Target, a transcriptional regulator: MNSHIRYKGYEVAPAAQQLPNGLFAANLTIEKTSANHGQAYSFDALDYFFDEEHALAYAFRWGRMWIDNHQ

Starting nanobody (VHH), numbered sequentially: QVQLVESGGGVVQPGRSLRLSCAASGFLVKYFNMGWYRQAPGKQRELVASIEVLDGSLYYADSVKGRFTISRDNSKNTMYLQMNSLKPEDTAVYYCAKITSLGALPDLNVWGQGTQVTVSS

Predicted starting complex, target first:
Amino acid sequence: MNSHIRYKGYEVAPAAQQLPNGLFAANLTIEKTSANHGQAYSFDALDYFFDEEHALAYAFRWGRMWIDNHQ
Amino acid sequence: QVQLVESGGGVVQPGRSLRLSCAASGFLVKYFNMGWYRQAPGKQRELVASIEVLDGSLYYADSVKGRFTISRDNSKNTMYLQMNSLKPEDTAVYYCAKITSLGALPDLNVWGQGTQVTVSS
Repeated sequence: MNSHIRYKGYEVAPAAQQLPNGLFAANLTIEKTSANHGQAYSFDALDYFFDEEHALAYAFRWGRMWIDNHQ
Repeated sequence: QVQLVESGGGVVQPGRSLRLSCAASGFLVKYFNMGWYRQAPGKQRELVASIEVLDGSLYYADSVKGRFTISRDNSKNTMYLQMNSLKPEDTAVYYCAKITSLGALPDLNVWGQGTQVTVSS
């Protein structure tokens, strides 16, 4: 199941990367789609969590905050 | 290179005020959880105040509520701790931090070098 969610004209794609130490890094891709070219923003290792679901939730909430402040 | 540099510490008399600054480089403070910790001699490092970026909430330890104020100036990429009505028990090295995992993993925080605050007559 994909985690891609639309928010205010952006596609927000959170991801959780499991690290060798057992933590999950919260990663994020944000894309503003247009008719010609989309702008894509990639954020690696926003924060670290003990489980995958917290990393995904954090990355998504962080993405909304970033979009709200990136006008 | 992610870096935090504290300043503003010093020696003051009880009842006086100090303002600590934490200049950040390598990231923008407006996007991350930030806080101030302190460590007194022979004691463990404790969280004094923090800013939660996702909900905007502020935290203060009970020992400093009503006396200390955490804030940040995003245009200067700097976090502050205004310390009023200082007491001898506030004597400690103060550290600013980029907080990891909502404070659950302090060893993974990014730490500044620390600034000494001494409150004595």

Every structure and every judgment about binding here came from computation, not from experimental measurement.

## Round 1: Lys30Asp and Asn33His

Lys30Asp and Asn33His, both in the binder's CDR1, were predicted to destabilize the complex severely. Lys30 had only grazed target Met65 and Asn69, and Asn33 target Tyr58. The variant could not be placed reliably, and such light contacts did not explain so large a loss. The starting design remained the incumbent.

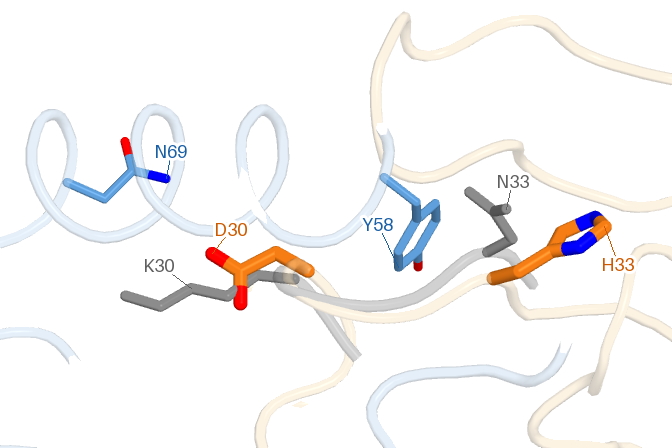
Lys30Asp and Asn33His near target Tyr58 and Asn69, with old side chains gray, new ones orange and target residues blue. Throughout, dashed lines are the polar contacts of just the one model drawn; the text goes by what most predictions agree on, which may be fewer bonds.

## Round 2: Tyr31Ile and Leu108Phe

With Tyr31Ile in CDR1 and Leu108Phe in CDR3, the design ranked far lower. Tyr31 had lain against target Trp62, Met65 and Trp66, its backbone hydrogen-bonded to Trp62, while Leu108 had just reached target Leu23. No dependable pose emerged. Branched isoleucine may have fitted that helical surface poorly, but the substitutions were not separated.

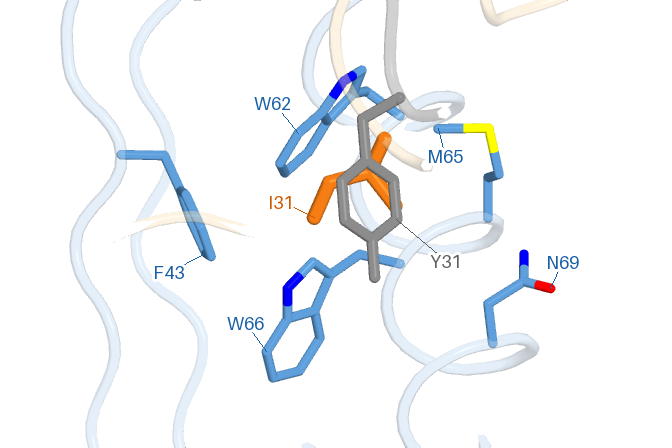
Tyr31Ile beside target Phe43, Trp62, Met65, Trp66 and Asn69.

## Round 3: Ile99Lys

Ile99Lys in CDR3 was predicted to improve binding and was carried forward. Ile99 had brushed target Asp47, whereas lysine made no persistent contact.

Further along the loop, binder Ser101 gained a hydrogen bond to target Asp47 and lost one to the Tyr48 backbone. Binder Leu102 settled against target Leu23 and Tyr48, while binder Leu105 left target Phe50. The benefit therefore seemed indirect, perhaps a reseating of CDR3 on the target's strands.

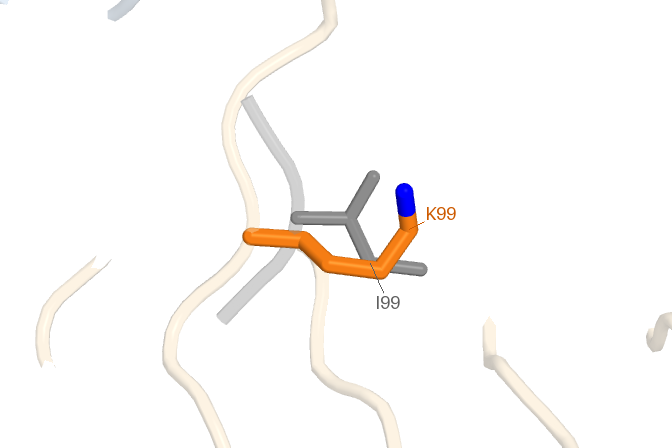
Ile99Lys, with no target residue close enough to be drawn.

## Round 4: Tyr31Ser and Leu54Glu

Tyr31Ser together with Leu54Glu was expected to hurt badly. Leu54, in CDR2, had rested against target Tyr58, Arg61, Trp62 and Met65, adjoining the patch covered by binder Tyr31. The variant's placement was uncertain. A small polar residue and an acid probably left this largely nonpolar surface poorly covered.

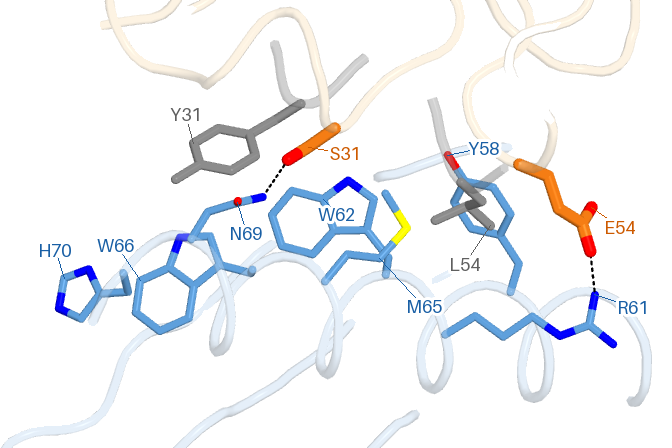
Tyr31Ser and Leu54Glu with target residues including Tyr58, Arg61, Trp62, Met65 and Trp66.

## Round 5: Asn33Gly and Leu102Ile

The pairing of Asn33Gly and Leu102Ile ranked far below the incumbent. Asn33 had made glancing contact with target Asp47 and Tyr58, and Leu102 had nestled among target Leu23, Tyr48, Phe49 and Phe50. Without a trustworthy pose, the cause stayed open: glycine might have loosened CDR1, or isoleucine's branching might have misfit the hydrophobic cluster.

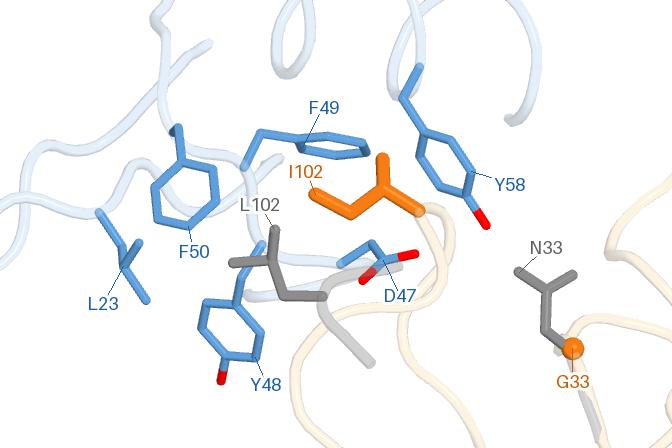
Leu102Ile and Asn33Gly laid onto the earlier design's pose, with target Leu23, Asp47, Tyr48, Phe49, Phe50 and Tyr58.

## Round 6: Lys30Tyr and Leu54Glu

Lys30Tyr with Leu54Glu was predicted to impair binding greatly. Lys30 had only skimmed target Asn69, whereas Leu54 had sat squarely on the target helix. The new contacts could not be established. A second large loss involving Glu54 suggested that a carboxylate suited this site poorly, despite the nearby target Arg61.

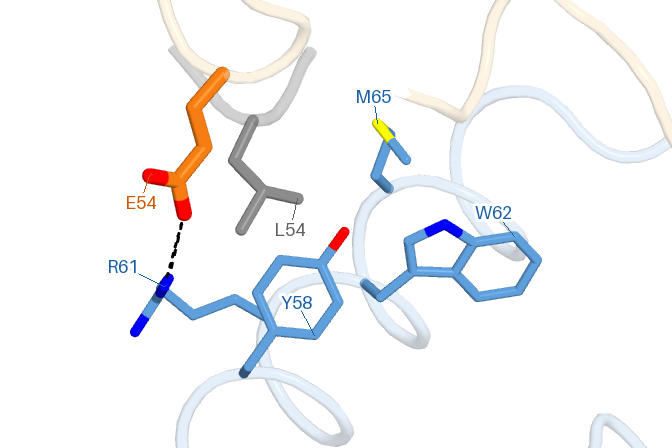
Leu54Glu facing target Tyr58, Arg61, Trp62 and Met65.

## Round 7: Leu28Glu and Leu54Phe

Leu28Glu and Leu54Phe were predicted to stabilize the complex, and both entered the incumbent. Binder position 28, in CDR1, had no lasting target contact before or after. Phe54 kept leucine's partners, target Tyr58, Arg61, Trp62 and Met65. A broad ring plausibly matched these aromatic and long side chains better, although a contribution from Glu28 could not be excluded.

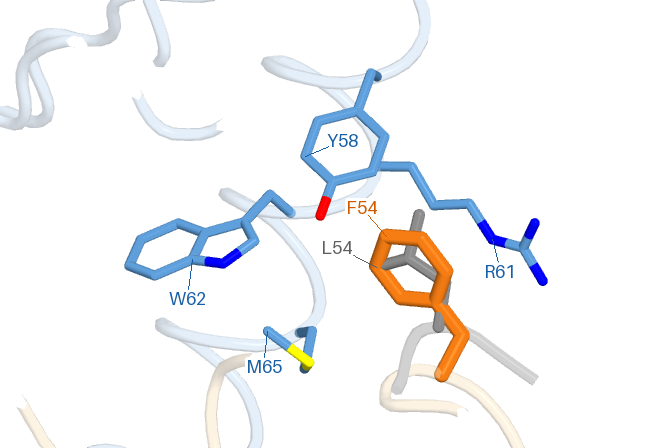
Leu54Phe facing target Tyr58, Arg61, Trp62 and Met65.

## Round 8: Phe54Gly and Thr100Ile

After Phe54Gly and Thr100Ile, the design ranked much lower. Of the ring's contacts, Gly54 retained only a faint one with target Met65. In CDR3, Ile100 leaned on target Tyr48 as threonine had. The missing side chain at binder position 54 was thus the likelier cause.

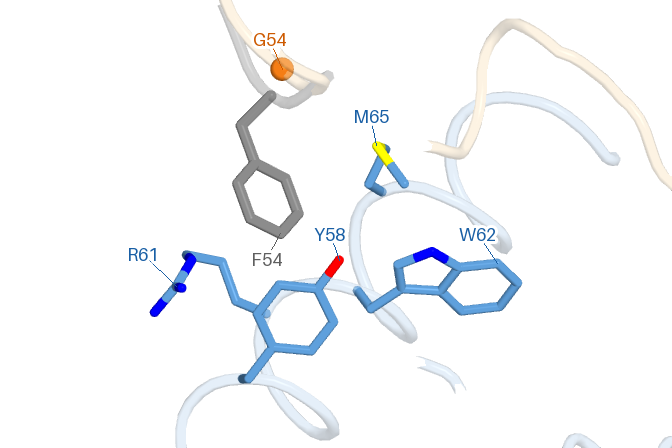
Phe54Gly with target Tyr58, Arg61, Trp62 and Met65.

## Round 9: Tyr31Pro

On its own, Tyr31Pro was predicted to destabilize the complex strongly. Proline preserved the backbone hydrogen bond and packing with target Trp62, but gave up tyrosine's contacts with Met65, Trp66 and Asn69. Binder Ser101 and Leu102 also lost target Phe49. The hydrogen bond was apparently insufficient without a side chain reaching along the helix, and proline may also have distorted the loop.

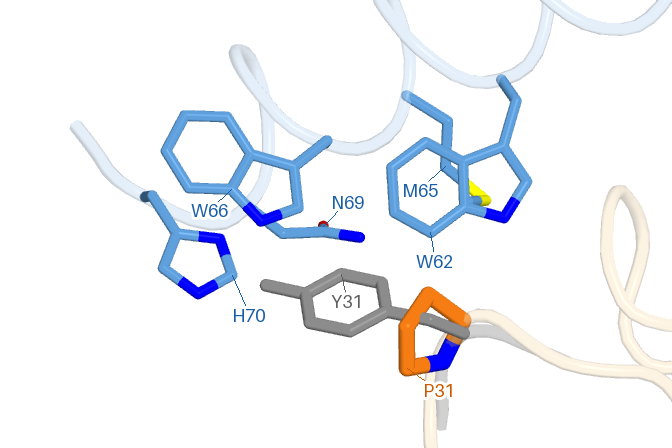
Tyr31Pro beside target Trp62, Met65, Trp66, Asn69 and His70.

## Round 10: Phe54Gln

Phe54Gln was expected to hurt severely. Glutamine hydrogen-bonded to target Arg61 but surrendered the ring's packing against Tyr58, Arg61, Trp62 and Met65. Binder Ser101 regained its bond to the target Tyr48 backbone and lost contact with Phe49. The added polar interactions seemed poor compensation for the nonpolar surface left uncovered.

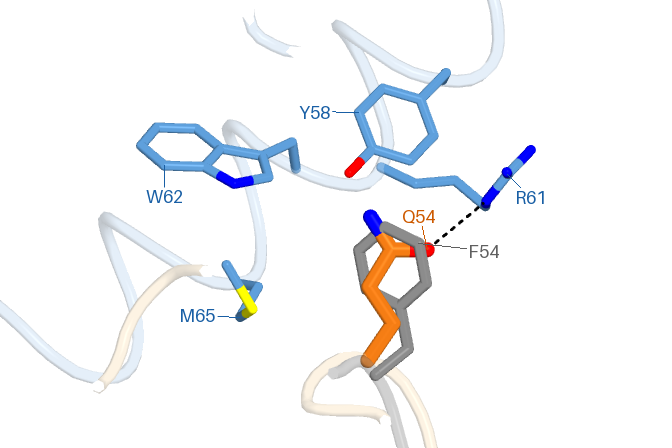
Phe54Gln near target Tyr58, Arg61, Trp62 and Met65.

## Round 11: Phe54Glu and Leu102Phe

Combining Phe54Glu with Leu102Phe was predicted to impair binding sharply. Phe54 had engaged the target helix and Leu102 the cluster around target Leu23 and Tyr48, and no credible arrangement survived the change. Glutamate was already suspect at binder position 54, so the round said little about whether position 102 could accept a ring.

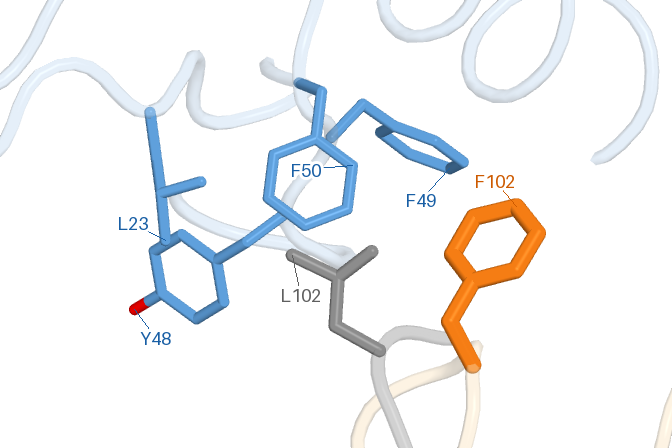
Leu102Phe among target Leu23, Tyr48, Phe49 and Phe50.

## Round 12: Phe54Asn and Ser101Arg

The variant carrying Phe54Asn and Ser101Arg ranked far lower. Ser101 had hydrogen-bonded to target Asp47 through both backbone and side chain while touching Phe49. The new pose was unresolved. Asparagine probably shared glutamine's shortcomings against the helix, and arginine, though opposite in charge to Asp47, may have been too long for serine's place.

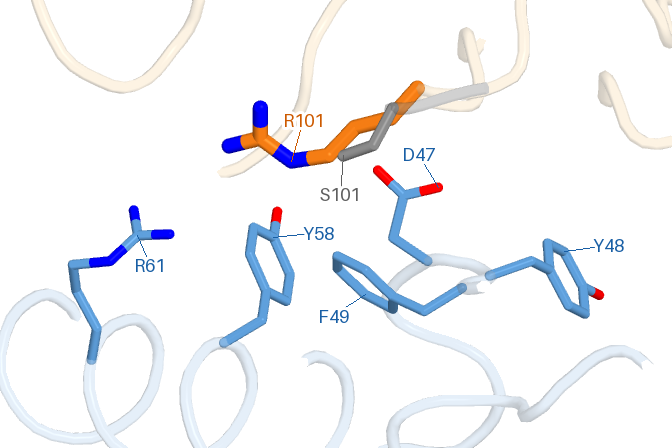
Ser101Arg with target Asp47, Tyr48, Phe49, Tyr58 and Arg61.

## Round 13: Val29Ile and Tyr31Met

Val29Ile and Tyr31Met, both in CDR1, were expected to help, and the variant became the incumbent. Neither residue at binder position 29 held a steady target contact. Met31 kept the backbone bond to target Trp62 and the packing against Trp62, Met65 and Trp66, but not Asn69.

Binder Lys30 now lay against that asparagine, and binder Glu28 hydrogen-bonded to target His70. Flexible methionine may have covered the tryptophans while letting the loop settle closer, though Ile29 could also have reshaped it.

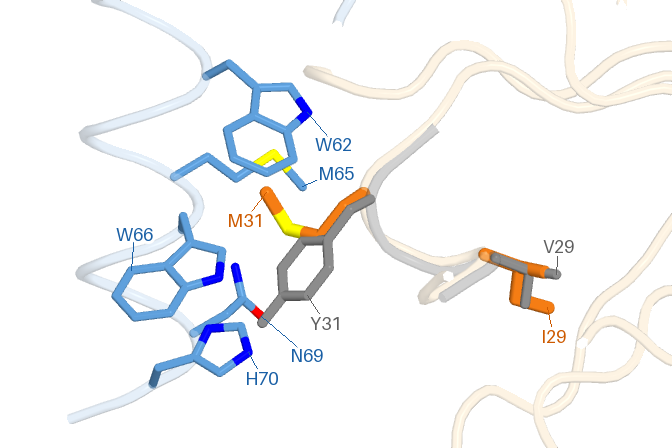
Tyr31Met and Val29Ile with target Trp62, Met65, Trp66, Asn69 and His70.

## Round 14: Phe32Leu and Thr100Asn

Phe32Leu plus Thr100Asn was predicted to impair binding. In CDR1, Phe32 had bridged target Leu46 and Trp62, and leucine held neither. Asn100 only grazed target Asp47 and Tyr48, where threonine had sat firmly against Tyr48.

Binder Phe27 picked up target Phe43 and Trp62, and binder Asn33 hydrogen-bonded to target Tyr58. These gains apparently did not offset the packing lost at one or both substituted sites.

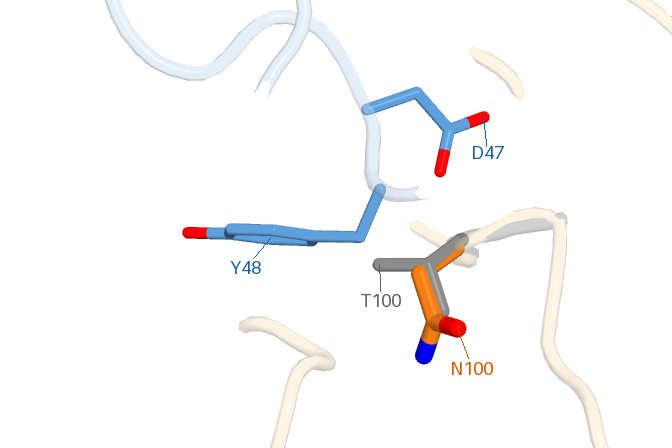
Thr100Asn beside target Asp47 and Tyr48.

## Round 15: Phe54Val

Phe54Val ranked lower than the incumbent. Valine sustained none of the ring's contacts with target Tyr58, Arg61, Trp62 and Met65. Since leucine had reached them all, the site appeared to need length as well as hydrophobicity. The penalty was milder than glutamine's, although the incumbent had changed in between.

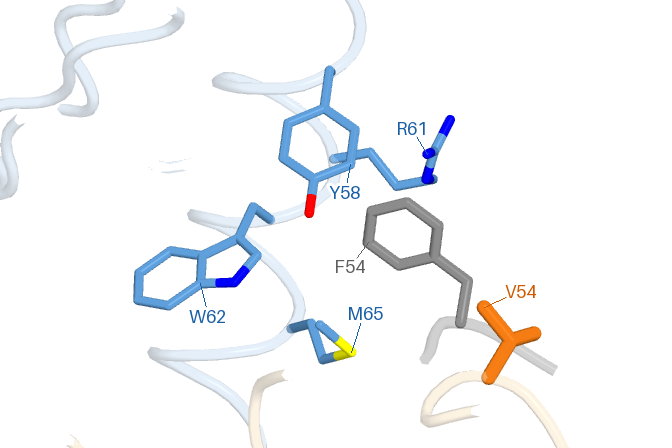
Phe54Val opposite target Tyr58, Arg61, Trp62 and Met65.

## Round 16: Met31Pro and Ser101Tyr

Met31Pro and Ser101Tyr were predicted to destabilize the complex greatly. They replaced the side chains covering target Trp62, Met65 and Trp66 and bonding to target Asp47, and no reliable placement was found. Proline alone had been costly at binder position 31, so tyrosine's share remained unknown.

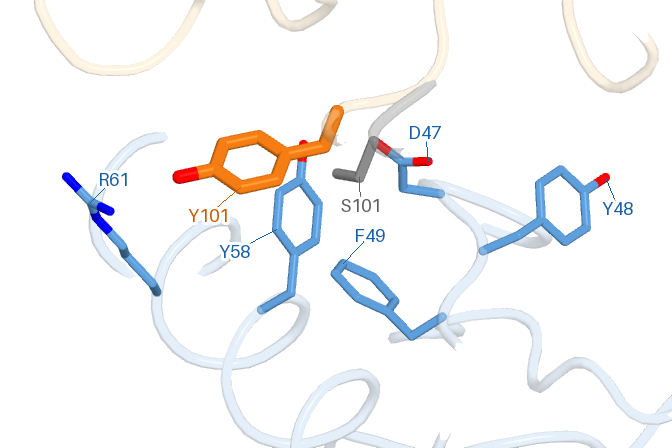
Ser101Tyr with target Asp47, Tyr48, Phe49, Tyr58 and Arg61.

## Round 17: Asn33Glu and Leu108Val

Asn33Glu with Leu108Val was expected to hurt. Glu33 lost asparagine's light contacts with target Asp47 and Tyr58, while Val108 met target Tyr48 as leucine had. Binder Val53 parted from target Met65, and binder Ser101 exchanged its contact with target Phe49 for a bond to the Tyr48 backbone. Repulsion between Glu33 and target Asp47 might have shifted the loops, but neither substitution was tested alone.

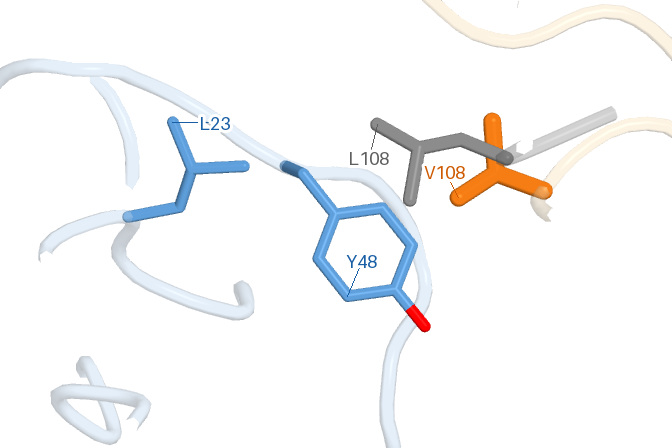
Leu108Val near target Leu23 and Tyr48.

## Final design

The best design was that of round 13, which ranked far higher than the start and carried Leu28Glu, Val29Ile, Tyr31Met, Leu54Phe and Ile99Lys. Its interface was predicted with confidence.

Final sequence: QVQLVESGGGVVQPGRSLRLSCAASGFEIKMFNMGWYRQAPGKQRELVASIEVFDGSLYYADSVKGRFTISRDNSKNTMYLQMNSLKPEDTAVYYCAKKTSLGALPDLNVWGQGTQVTVSS

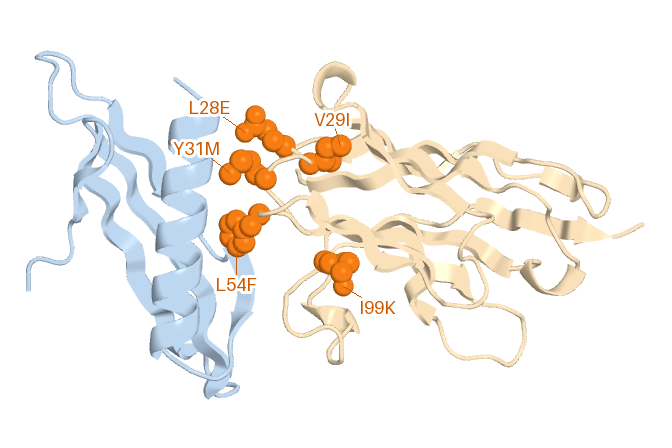
The final complex, with the target pale blue, the binder pale orange and side chains differing from the start as orange spheres.

## What this target wants

On the target helix spanning Tyr58 to Trp66, the predictions favored nonpolar side chains with reach: phenylalanine at binder position 54 and methionine at 31, with leucine and tyrosine, respectively, covering similar ground. Binder Phe32 and Val53 supported this patch, while Glu28 and Lys30 met target His70 and Asn69 at its edge.

Along the target's strands, the favored CDR3 had a small hydrogen-bonding Ser101 at target Asp47, Leu102 among target Leu23, Tyr48, Phe49 and Phe50, and Thr100 and Leu108 against target Tyr48. Binder Lys99 was predicted to help without a steady contact of its own.

The predictions most clearly disfavored polar or short side chains at binder position 54 and proline at 31. Bulky residues at 101 and replacements at 30, 32, 33, 100, 102 and 108 also ranked lower, but only in paired substitutions, so those cautions were less certain.